# Designing a minibinder against a phosphopantetheine-binding protein

The target is a phosphopantetheine-binding protein from Herbaspirillum, or perhaps one domain of it. Proteins of this family carry a phosphopantetheine arm on a conserved serine. The binder is a 90-residue helical minibinder. Nothing here was tested at the bench: the structures are modelled, and every effect on binding is a computed prediction.

Target sequence: MEWINIINEVVPYTMGGARNGVKLTGEEESFYDVGLDSLDVAALSVYLCEVLAVPPSVERNGDLGNIADMIAFLDQHAVRRNLTVPQIRALLD

Starting design: MSEEELEKYRERLENAESKEELREEMEKIKEEFLEKVRENKGDQETSEEFKEVLQVFVEKAGGDKELEKVAVEALIEVLQERFELREAAQ

The predicted pose of the binder on its target:
């Protein structure tokens, strides 16, 4: 599953993501440009780390408001892979 | 949370007379929410209520970047505690 698809399944769990109906195509540069605030980005990062089993000891380098930086972070640190949509929802609900 | 409950947090944050007092009050509120999360074993509603309070804090912070960082770090801490407790409860 592409990282954009996983992000699109998780972003509705943020207040800003739900409110703005955020759906990324892969052309966007910043989460802030699509209506998320800094609290939304923080929540998004924690939700993605939970879903992908990124250890809590992994330091978040830089501002993950840049979507490419978030994707690079997930690609580098994700432990749990090959998730289905129901599995993602079970972990976050 | 009820509007009455949220208003109580708003009053606590508005009573702060400096940025240092505002940070200190937010730290107290964070510890209260960490305790709530522990009591309810990581309930989703508790972390969502904390985000509502943090939005008030960020509004009061008036664009101060260091205070926004305090809010971001506090949210991360409460959310990580929530998921850690849910895992332990399985």
């Amino acid at each position: 599953m592409e990282w954009i698809n996983i992000i699109n399944e998780v972003v509705p769990y943020t207040m800003g993501g739900a409110r703005n109906g955020v759906k990324l195509t892969g052309e966007e540069e910043s989460f802030y440009d699509v209506g998320l605030d800094s609290l939304d980005v923080a929540a998004l990062s924690v939700y993605l780390c939970e879903v992908l089993a990124v250890p809590p000891s992994v330091e978040r380098n830089g501002d993950l408001g840049n979507i490419a930086d978030m994707i690079a972070f997930l690609d580098q640190h994700a432990v749990r892979r090959n998730l289905t949509v129901p599995q993602i929802r079970a972990l976050l609900d | 949370m009820s509007e009455e409950e949220l208003e109580k947090y708003r009053e606590r944050l508005e009573n702060a007379e400096s940025k240092e007092e505002l940070r200190e009050e937010m730290e107290k509120i964070k510890e209260e929410f960490l305790e709530k999360v522990r009591e309810n074993k990581g309930d989703q509603e508790t972390s969502e209520e904390f985000k509502e309070v943090l939005q008030v804090f960020v509004e009061k912070a008036g664009g101060d970047k260091e205070l926004e960082k305090v809010a971001v770090e506090a949210l991360i801490e409460v959310l990580q505690e929530r998921f850690e407790l849910r895992e332990a409860a399985q």

The site is a mostly helical surface of the target. Its Ser38, Leu39, Ala42, Ala43, Val46 and Tyr47 offer small and nonpolar side chains, with acidic Asp40 and Glu50 nearby. The chain's end, around Leu92 and Asp93, borders the same surface.

The binder meets it with its third and fourth helices. On helix 3, Lys51 forms a salt bridge with the target's Asp40 and, like Leu54, rests against Leu39. On helix 4, Val72, Leu75, Ile76, Leu79 and Phe83 line the nonpolar strip, while Arg82 and Arg86 hydrogen-bond to the target's backbone at Leu92 and Asp93.

Each design below changes one or two binder residues in the incumbent, the best design so far.

## 1. Glu87→Arg

This replacement, near the end of binder helix 4, is predicted to be advantageous, and the design became the incumbent. Glu87 had no lasting contact with the target. Arg87 lies against the target's Glu50 and forms a salt bridge with it. The neighboring Arg86 also gained hydrogen bonds to the backbone of Ala90 and Leu91. The likely reason is charge: a positive side chain suits an acidic neighbor, where a negative one does not.

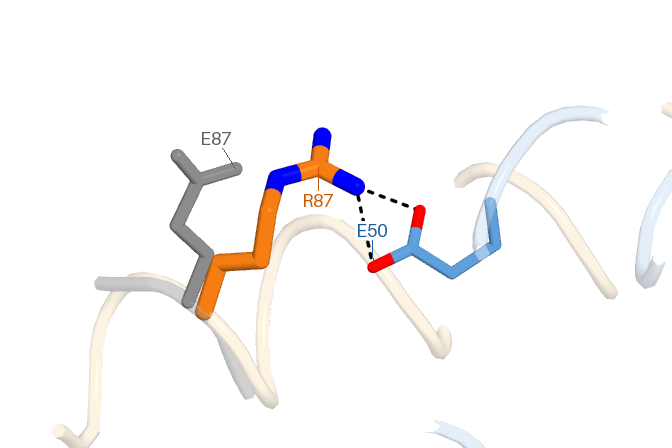
Glu87→Arg on the binder, with the old side chain in gray, the new one in orange and the target's Glu50 in blue. These views use one predicted model apiece and draw its polar contacts as dashes; a bond that most other predictions lack is treated as absent in the text.

## 2. Ile76→Val/Phe83→Ile

Together, these helix 4 replacements are expected to reduce affinity, so the incumbent stayed. Ile76 had touched the target's Ala42 and Val46; Val76 kept only Val46. Phe83 had covered Val46, Tyr47, Glu50 and Leu92, and Ile83 held on to just Tyr47 and Glu50. Both new side chains are smaller, which may explain the thinner nonpolar contact. The design doesn't show which replacement mattered more.

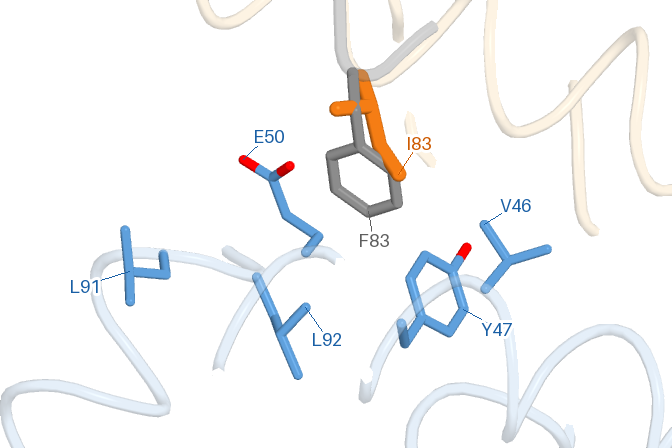
Phe83→Ile on the binder, with the target's Val46, Tyr47, Glu50, Leu91 and Leu92.

## 3. Gln55→Lys

This helix 3 replacement is predicted to be tolerated, with affinity about level with the incumbent, which was kept. Gln55 sat at the margin of the interface, making only slight contact with the target's Asp37 and Leu39. Lys55 did the same. The added positive charge formed no salt bridge with Asp37, which may be why it brought no computed gain.

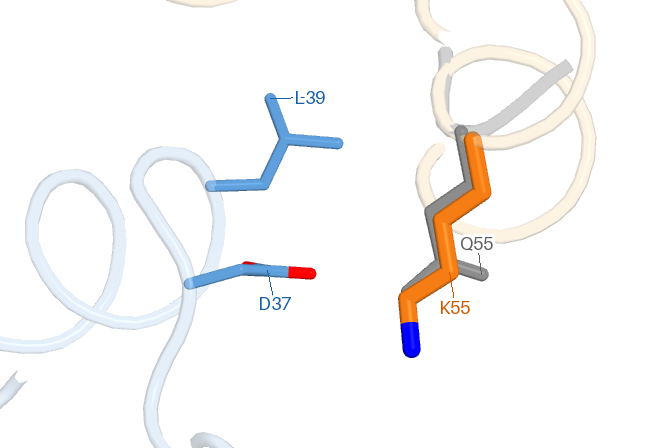
Gln55→Lys on the binder, with the target's Asp37 and Leu39.

## 4. Phe83→Val

Affinity is predicted to be essentially unchanged by this replacement on helix 4, and the incumbent remained in place. Val83 still met the target's Val46, Tyr47 and Glu50, but no longer reached Leu92. Elsewhere, binder Glu68 lost its hydrogen bond and packing at Ser38, and Arg86 lost its hydrogen bond to the backbone of Ala90. One reading is that a small nonpolar side chain covers enough of this patch; the contacts don't show what offset the other losses.

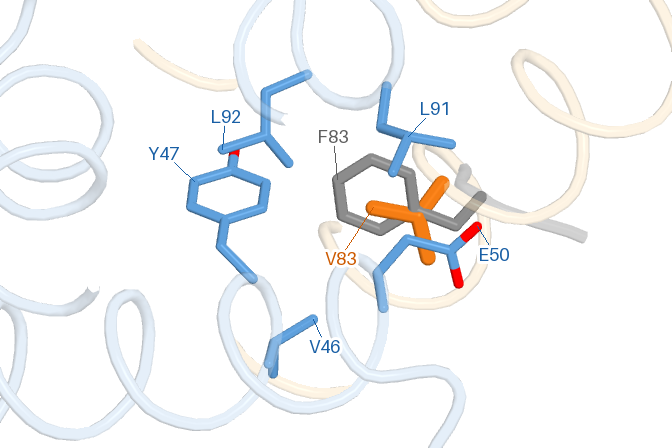
Phe83→Val on the binder, with the target's Val46, Tyr47, Glu50, Leu91 and Leu92.

## 5. Ile76→Leu/Arg86→Ala

This pair on helix 4 is computed to be strongly unfavorable, and the incumbent was retained. Leu76 kept its contact with the target's Ala42 but lost Val46. Arg86 had hydrogen-bonded to the backbone of Ala90, Leu91, Leu92 and Asp93, whereas Ala86 made no lasting contact. Alanine has no polar group in its side chain to replace those bonds, a plausible part of the loss. The pair alone can't divide the blame.

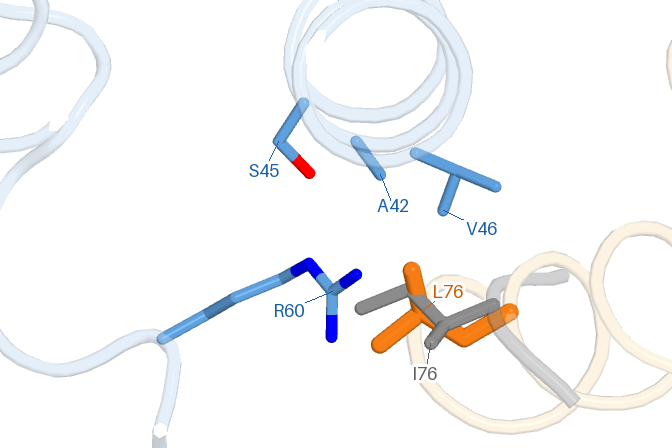
Ile76→Leu on the binder, with the target's Ala42, Ser45, Val46 and Arg60.

## 6. Ala71→Lys

Placed on helix 4, this replacement is predicted to be damaging, and the incumbent was not displaced. Ala71 had only grazed the target's Leu39. Lys71 packed against Leu39 and hydrogen-bonded to Ser38, so its own contacts improved. Meanwhile binder Lys51 left Leu39 and Asp40, giving up its salt bridge, and turned to the target's Met15 and Tyr47. The contacts don't settle why the balance was negative, though the larger side chain may fit poorly where alanine sat.

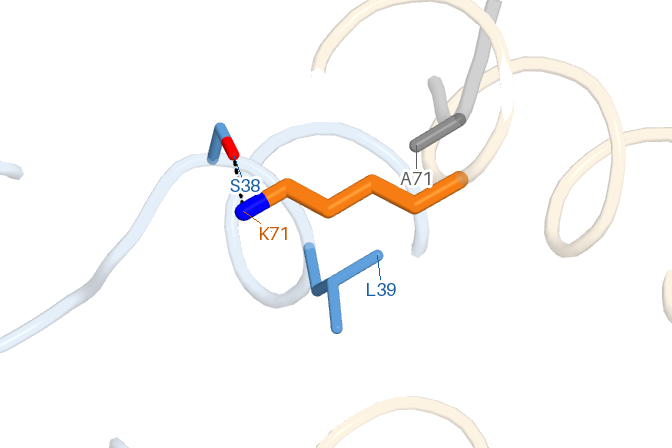
Ala71→Lys on the binder, with the target's Ser38 and Leu39.

## 7. Phe83→Trp

This replacement is expected to reduce affinity, leaving the incumbent as it was. Trp83 stayed against the target's Tyr47, Glu50 and Leu92 and added Leu91, but it lost Val46. Binder Arg86 also lost its hydrogen bond to the backbone of Ala90, while Lys51 gained contact with Met15. Tryptophan is aromatic like phenylalanine but larger, so its bulk may be what this spot accommodates poorly.

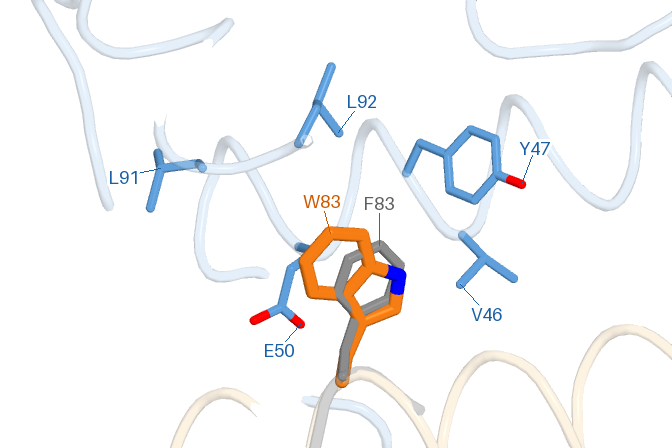
Phe83→Trp on the binder, with the target's Val46, Tyr47, Glu50, Leu91 and Leu92.

## 8. Gln44→Trp/Val72→Tyr

With one change on helix 3 and one on helix 4, this design is computed to be unfavorable, and the incumbent held. Gln44 had lightly touched the target's Tyr13; Trp44 made no lasting contact. Val72 had rested on Ser38, while Tyr72 moved to Ala42. Binder Lys51 lost its packing on Leu39 and Asp40, and Glu68 its hydrogen bond to Ser38. Both new side chains are much bulkier, which may have disturbed the fit, but their effects can't be separated.

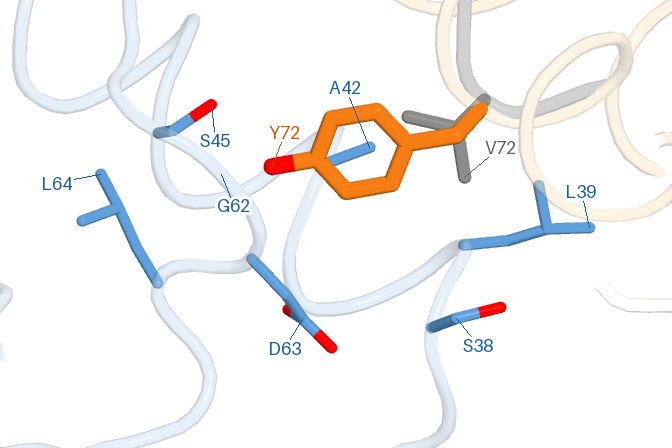
Val72→Tyr on the binder, with the target's Ser38, Leu39, Ala42, Ser45, Gly62, Asp63 and Leu64.

## 9. Glu48→Arg

This helix 3 replacement is predicted to be neutral, and the incumbent was kept. Glu48 made no lasting contact with the target, and Arg48 managed only a slight one with Gly16. Although the charge was reversed, the new side chain found no salt bridge. That fits a position at the rim of the interface with little influence on predicted binding.

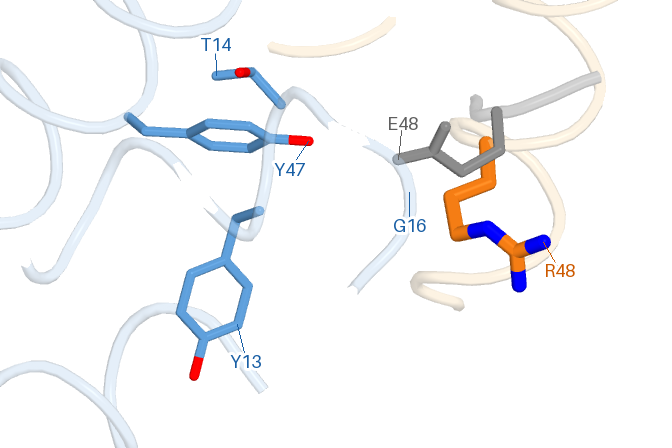
Glu48→Arg on the binder, with the target's Tyr13, Thr14, Gly16 and Tyr47.

## 10. Arg87→Lys

Here the replacement falls on the arginine introduced in the first design, and it is predicted to be damaging. The incumbent therefore kept Arg87. Lys87 preserved the salt bridge with the target's Glu50 but lost the packing against it. Since both side chains are positive, charge alone doesn't seem to account for arginine's advantage; its larger end group may help by covering more of Glu50.

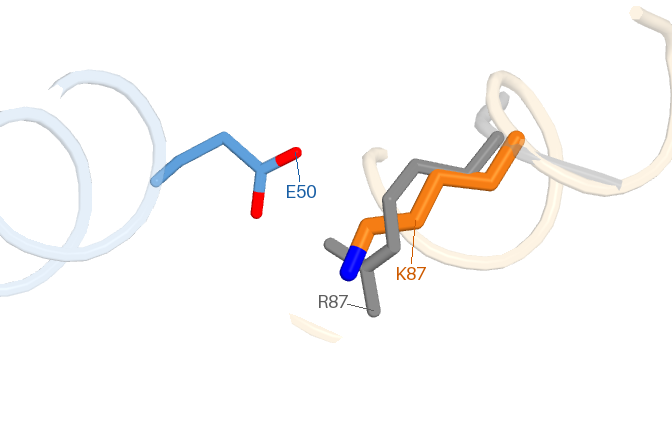
Arg87→Lys on the binder, with the target's Glu50.

## 11. Glu48→Leu

At this position on helix 3, leucine is expected to leave affinity about where it was, so the incumbent did not change. Leu48 packed against the target's Gly16, where Glu48 had made no lasting contact. Glycine has no side chain to offer a nonpolar partner, which may be why the added contact brought no predicted benefit.

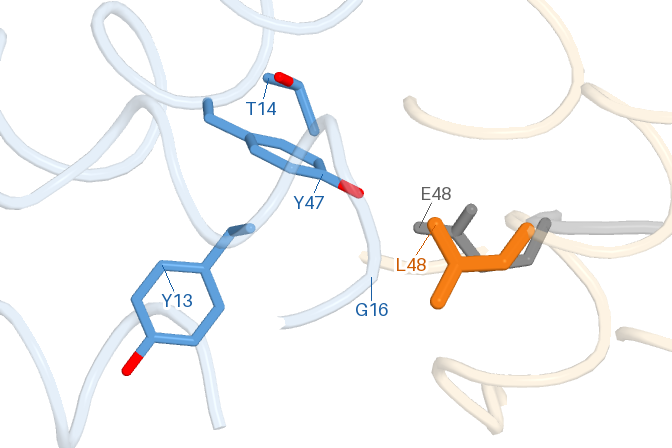
Glu48→Leu on the binder, with the target's Tyr13, Thr14, Gly16 and Tyr47.

## 12. Arg86→Lys

This helix 4 replacement is predicted to be tolerated, with no clear change in affinity, and the incumbent stayed. Arg86 had hydrogen-bonded to the target's backbone at Ala90, Leu91, Leu92 and Asp93. Lys86 kept all of these except Leu92. Lysine is also a positive, long hydrogen-bond donor, so it can plausibly do most of arginine's work here.

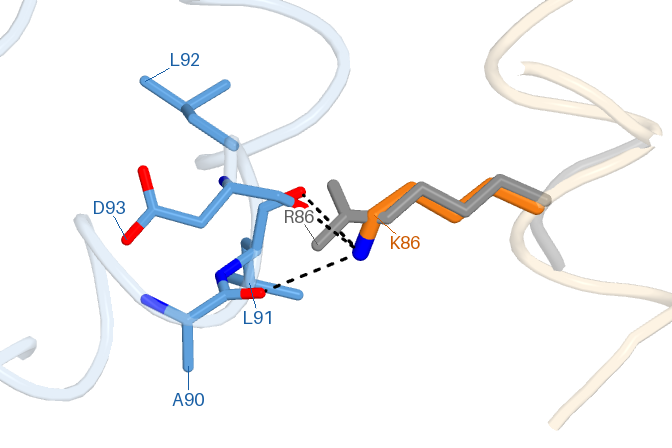
Arg86→Lys on the binder, with the target's Ala90, Leu91, Leu92 and Asp93.

## 13. Lys51→Phe

Computed affinity barely moves with this replacement on helix 3, and the incumbent was retained. Lys51 had packed on the target's Leu39 and Asp40 and formed a salt bridge with Asp40. Phe51 gave up the salt bridge but kept the packing and added Met15. The extra nonpolar contact may have made up for the lost charge pairing.

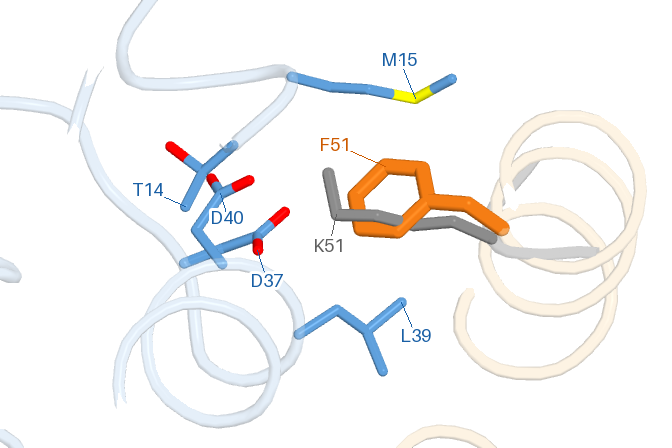
Lys51→Phe on the binder, with the target's Thr14, Met15, Asp37, Leu39 and Asp40.

## 14. Ile76→Leu

Tested by itself, this helix 4 replacement is predicted to be severely damaging, and the incumbent remained. It shows that leucine at this position is enough for a large predicted loss, without any change at Arg86. Leu76 still touched the target's Ala42 and Val46, and the only listed loss was binder Glu68's packing on Ser38. The contacts therefore don't explain the size of the drop. Isoleucine and leucine match in size and polarity, so the difference in their branching may matter.

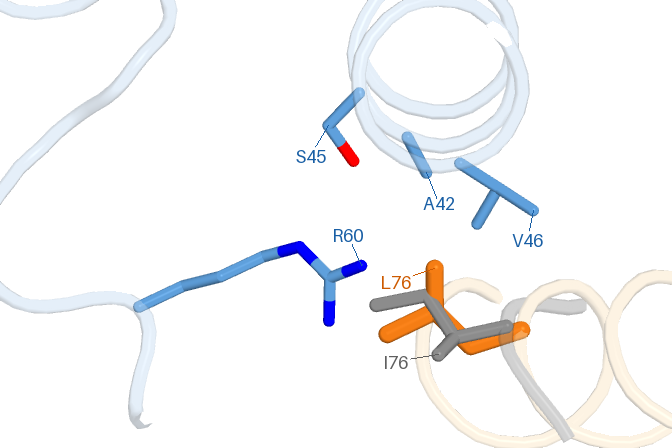
Ile76→Leu on the binder, made alone, with the target's Ala42, Ser45, Val46 and Arg60.

## 15. Val72→Asp/Phe83→Arg

As a pair, these helix 4 replacements are predicted to be tolerated, roughly matching the incumbent, which was kept. Asp72 stayed against the target's Ser38 and added a hydrogen bond to it. Arg83 left Val46, Tyr47 and Leu92 but still packed on Glu50 and formed a salt bridge with the target's Glu59. Binder Glu68 lost its contacts with Ser38. New polar and charged interactions may have offset the lost nonpolar contact, though one replacement could be masking the other.

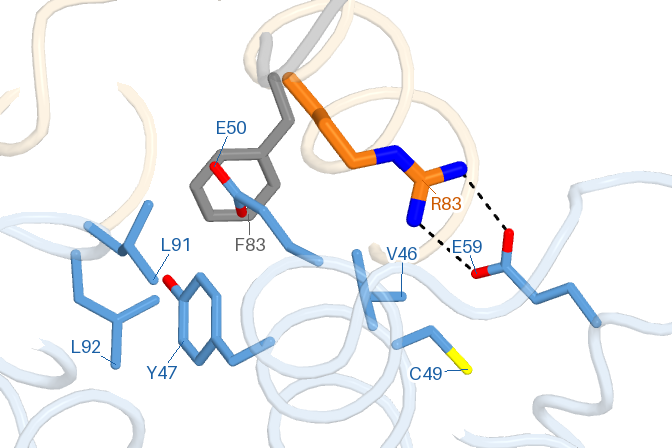
Phe83→Arg on the binder, with the target's Val46, Tyr47, Cys49, Glu50, Glu59, Leu91 and Leu92.

## 16. Glu68→Arg/Arg87→Asp

This helix 4 pair is expected to reduce affinity sharply, and the incumbent was left in place. Glu68 had packed on the target's Ser38 and hydrogen-bonded to it; Arg68 made only marginal contact. Arg87's salt bridge with Glu50 gave way to Asp87, which put like charges close together. That repulsion is a plausible contributor, but Glu68→Arg was not tested alone, so its share is unknown.

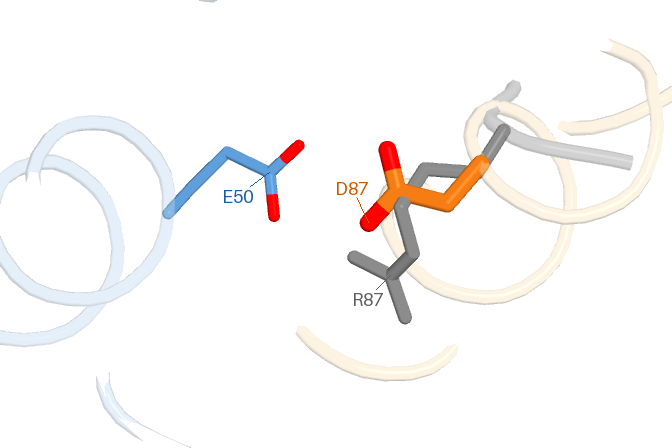
Arg87→Asp on the binder, with the target's Glu50.

## 17. Ser47→Arg/Ala71→Leu

Combining a helix 3 change with one on helix 4, this design is predicted to be damaging, and the incumbent stood. Arg47 gained a hydrogen bond to the target's backbone at Leu92, and Leu71 packed on Leu39. Binder Lys51 lost its contacts with Leu39 and Asp40, including the salt bridge, and hydrogen-bonded to the backbone of Tyr13 instead. The new contacts don't explain the loss. Added bulk at binder position 71 may be part of it, but the pair leaves this open.

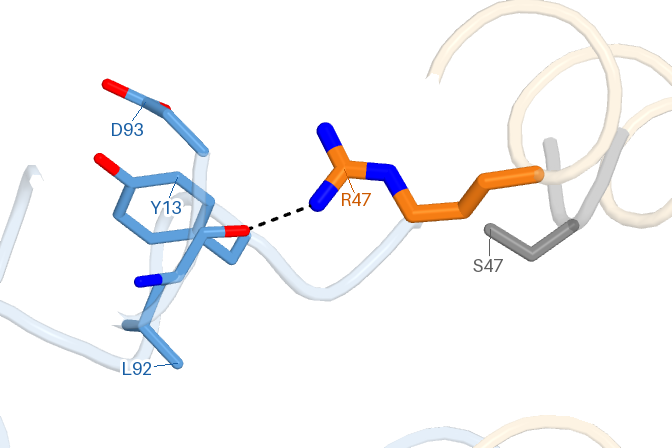
Ser47→Arg on the binder, with the old binder laid onto the new pose and the target's Tyr13, Leu92 and Asp93.

## 18. Glu49→Asn/Lys51→Ala

Both on helix 3, these replacements are predicted to enhance affinity, and the design became the incumbent. Neither Glu49 nor Asn49 made lasting contact with the target. Lys51 lost its salt bridge with Asp40 and its packing on Leu39, while Ala51 settled against Met15. Binder Glu52 and Gln55 also came into contact with Met15. A smaller side chain at 51 may let its neighbors approach more closely, but the gain belongs to the pair, and Asn49's part is unresolved.

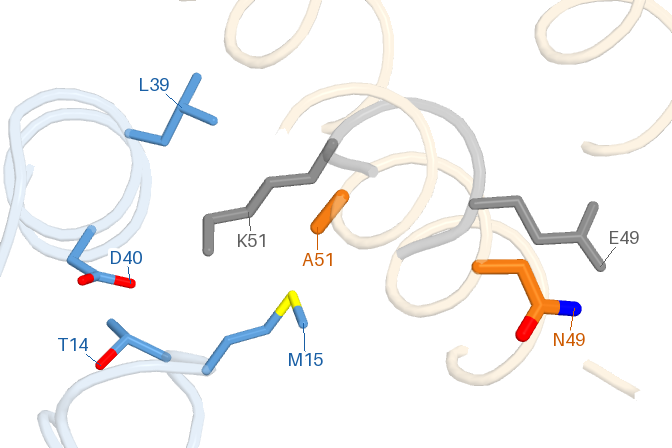
Glu49→Asn/Lys51→Ala on the binder, with the target's Thr14, Met15, Leu39 and Asp40.

## The best design

The best design overall carries Glu49→Asn, Lys51→Ala and Glu87→Arg. It is predicted to bind far better than the starting design, and its modelled interface is confident.

Final design: MSEEELEKYRERLENAESKEELREEMEKIKEEFLEKVRENKGDQETSENFAEVLQVFVEKAGGDKELEKVAVEALIEVLQERFELRRAAQ

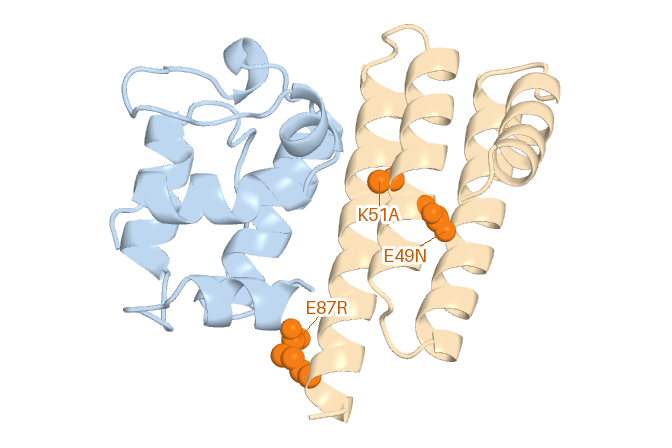
The whole final complex, with the target in pale blue, the binder in pale orange and the side chains that differ from the start as orange spheres.

## What this target wants from a binder

The predictions favor a nonpolar core on binder helix 4. Ile76, against the target's Ala42 and Val46, is the most sensitive position shown: leucine alone was strongly unfavorable, so a close nonpolar match isn't necessarily enough. Leu75 and Leu79, with Leu54 on helix 3, complete the nonpolar contact, though none of them was varied.

Binder position 83 is more forgiving. Phenylalanine and valine look equivalent, and arginine was tolerated alongside Val72→Asp, but tryptophan was unfavorable. Beside it, position 72 can apparently be valine, or aspartate in that same pair, against Ser38.

At the end of helix 4, the predictions favor positive charge. Position 87 wants arginine beside the target's Glu50; lysine was worse, and an acidic side chain is best avoided. Position 86 wants a long, positive hydrogen-bond donor for the target's backbone, and either arginine or lysine serves.

On helix 3, a salt bridge to Asp40 seems dispensable. Phenylalanine at position 51 was neutral, and alanine was favorable together with Asn49, with contact shifting toward Met15. Positions 48 and 55 accepted the changes tried without clear gain.

Finally, the predictions advise against enlarging Ala71: lysine was unfavorable alone, as was leucine in a pair. More broadly, a new contact was no guarantee of better predicted binding. What paid off was matching Glu50's charge and, probably, keeping side chains small where the helices meet the target closely.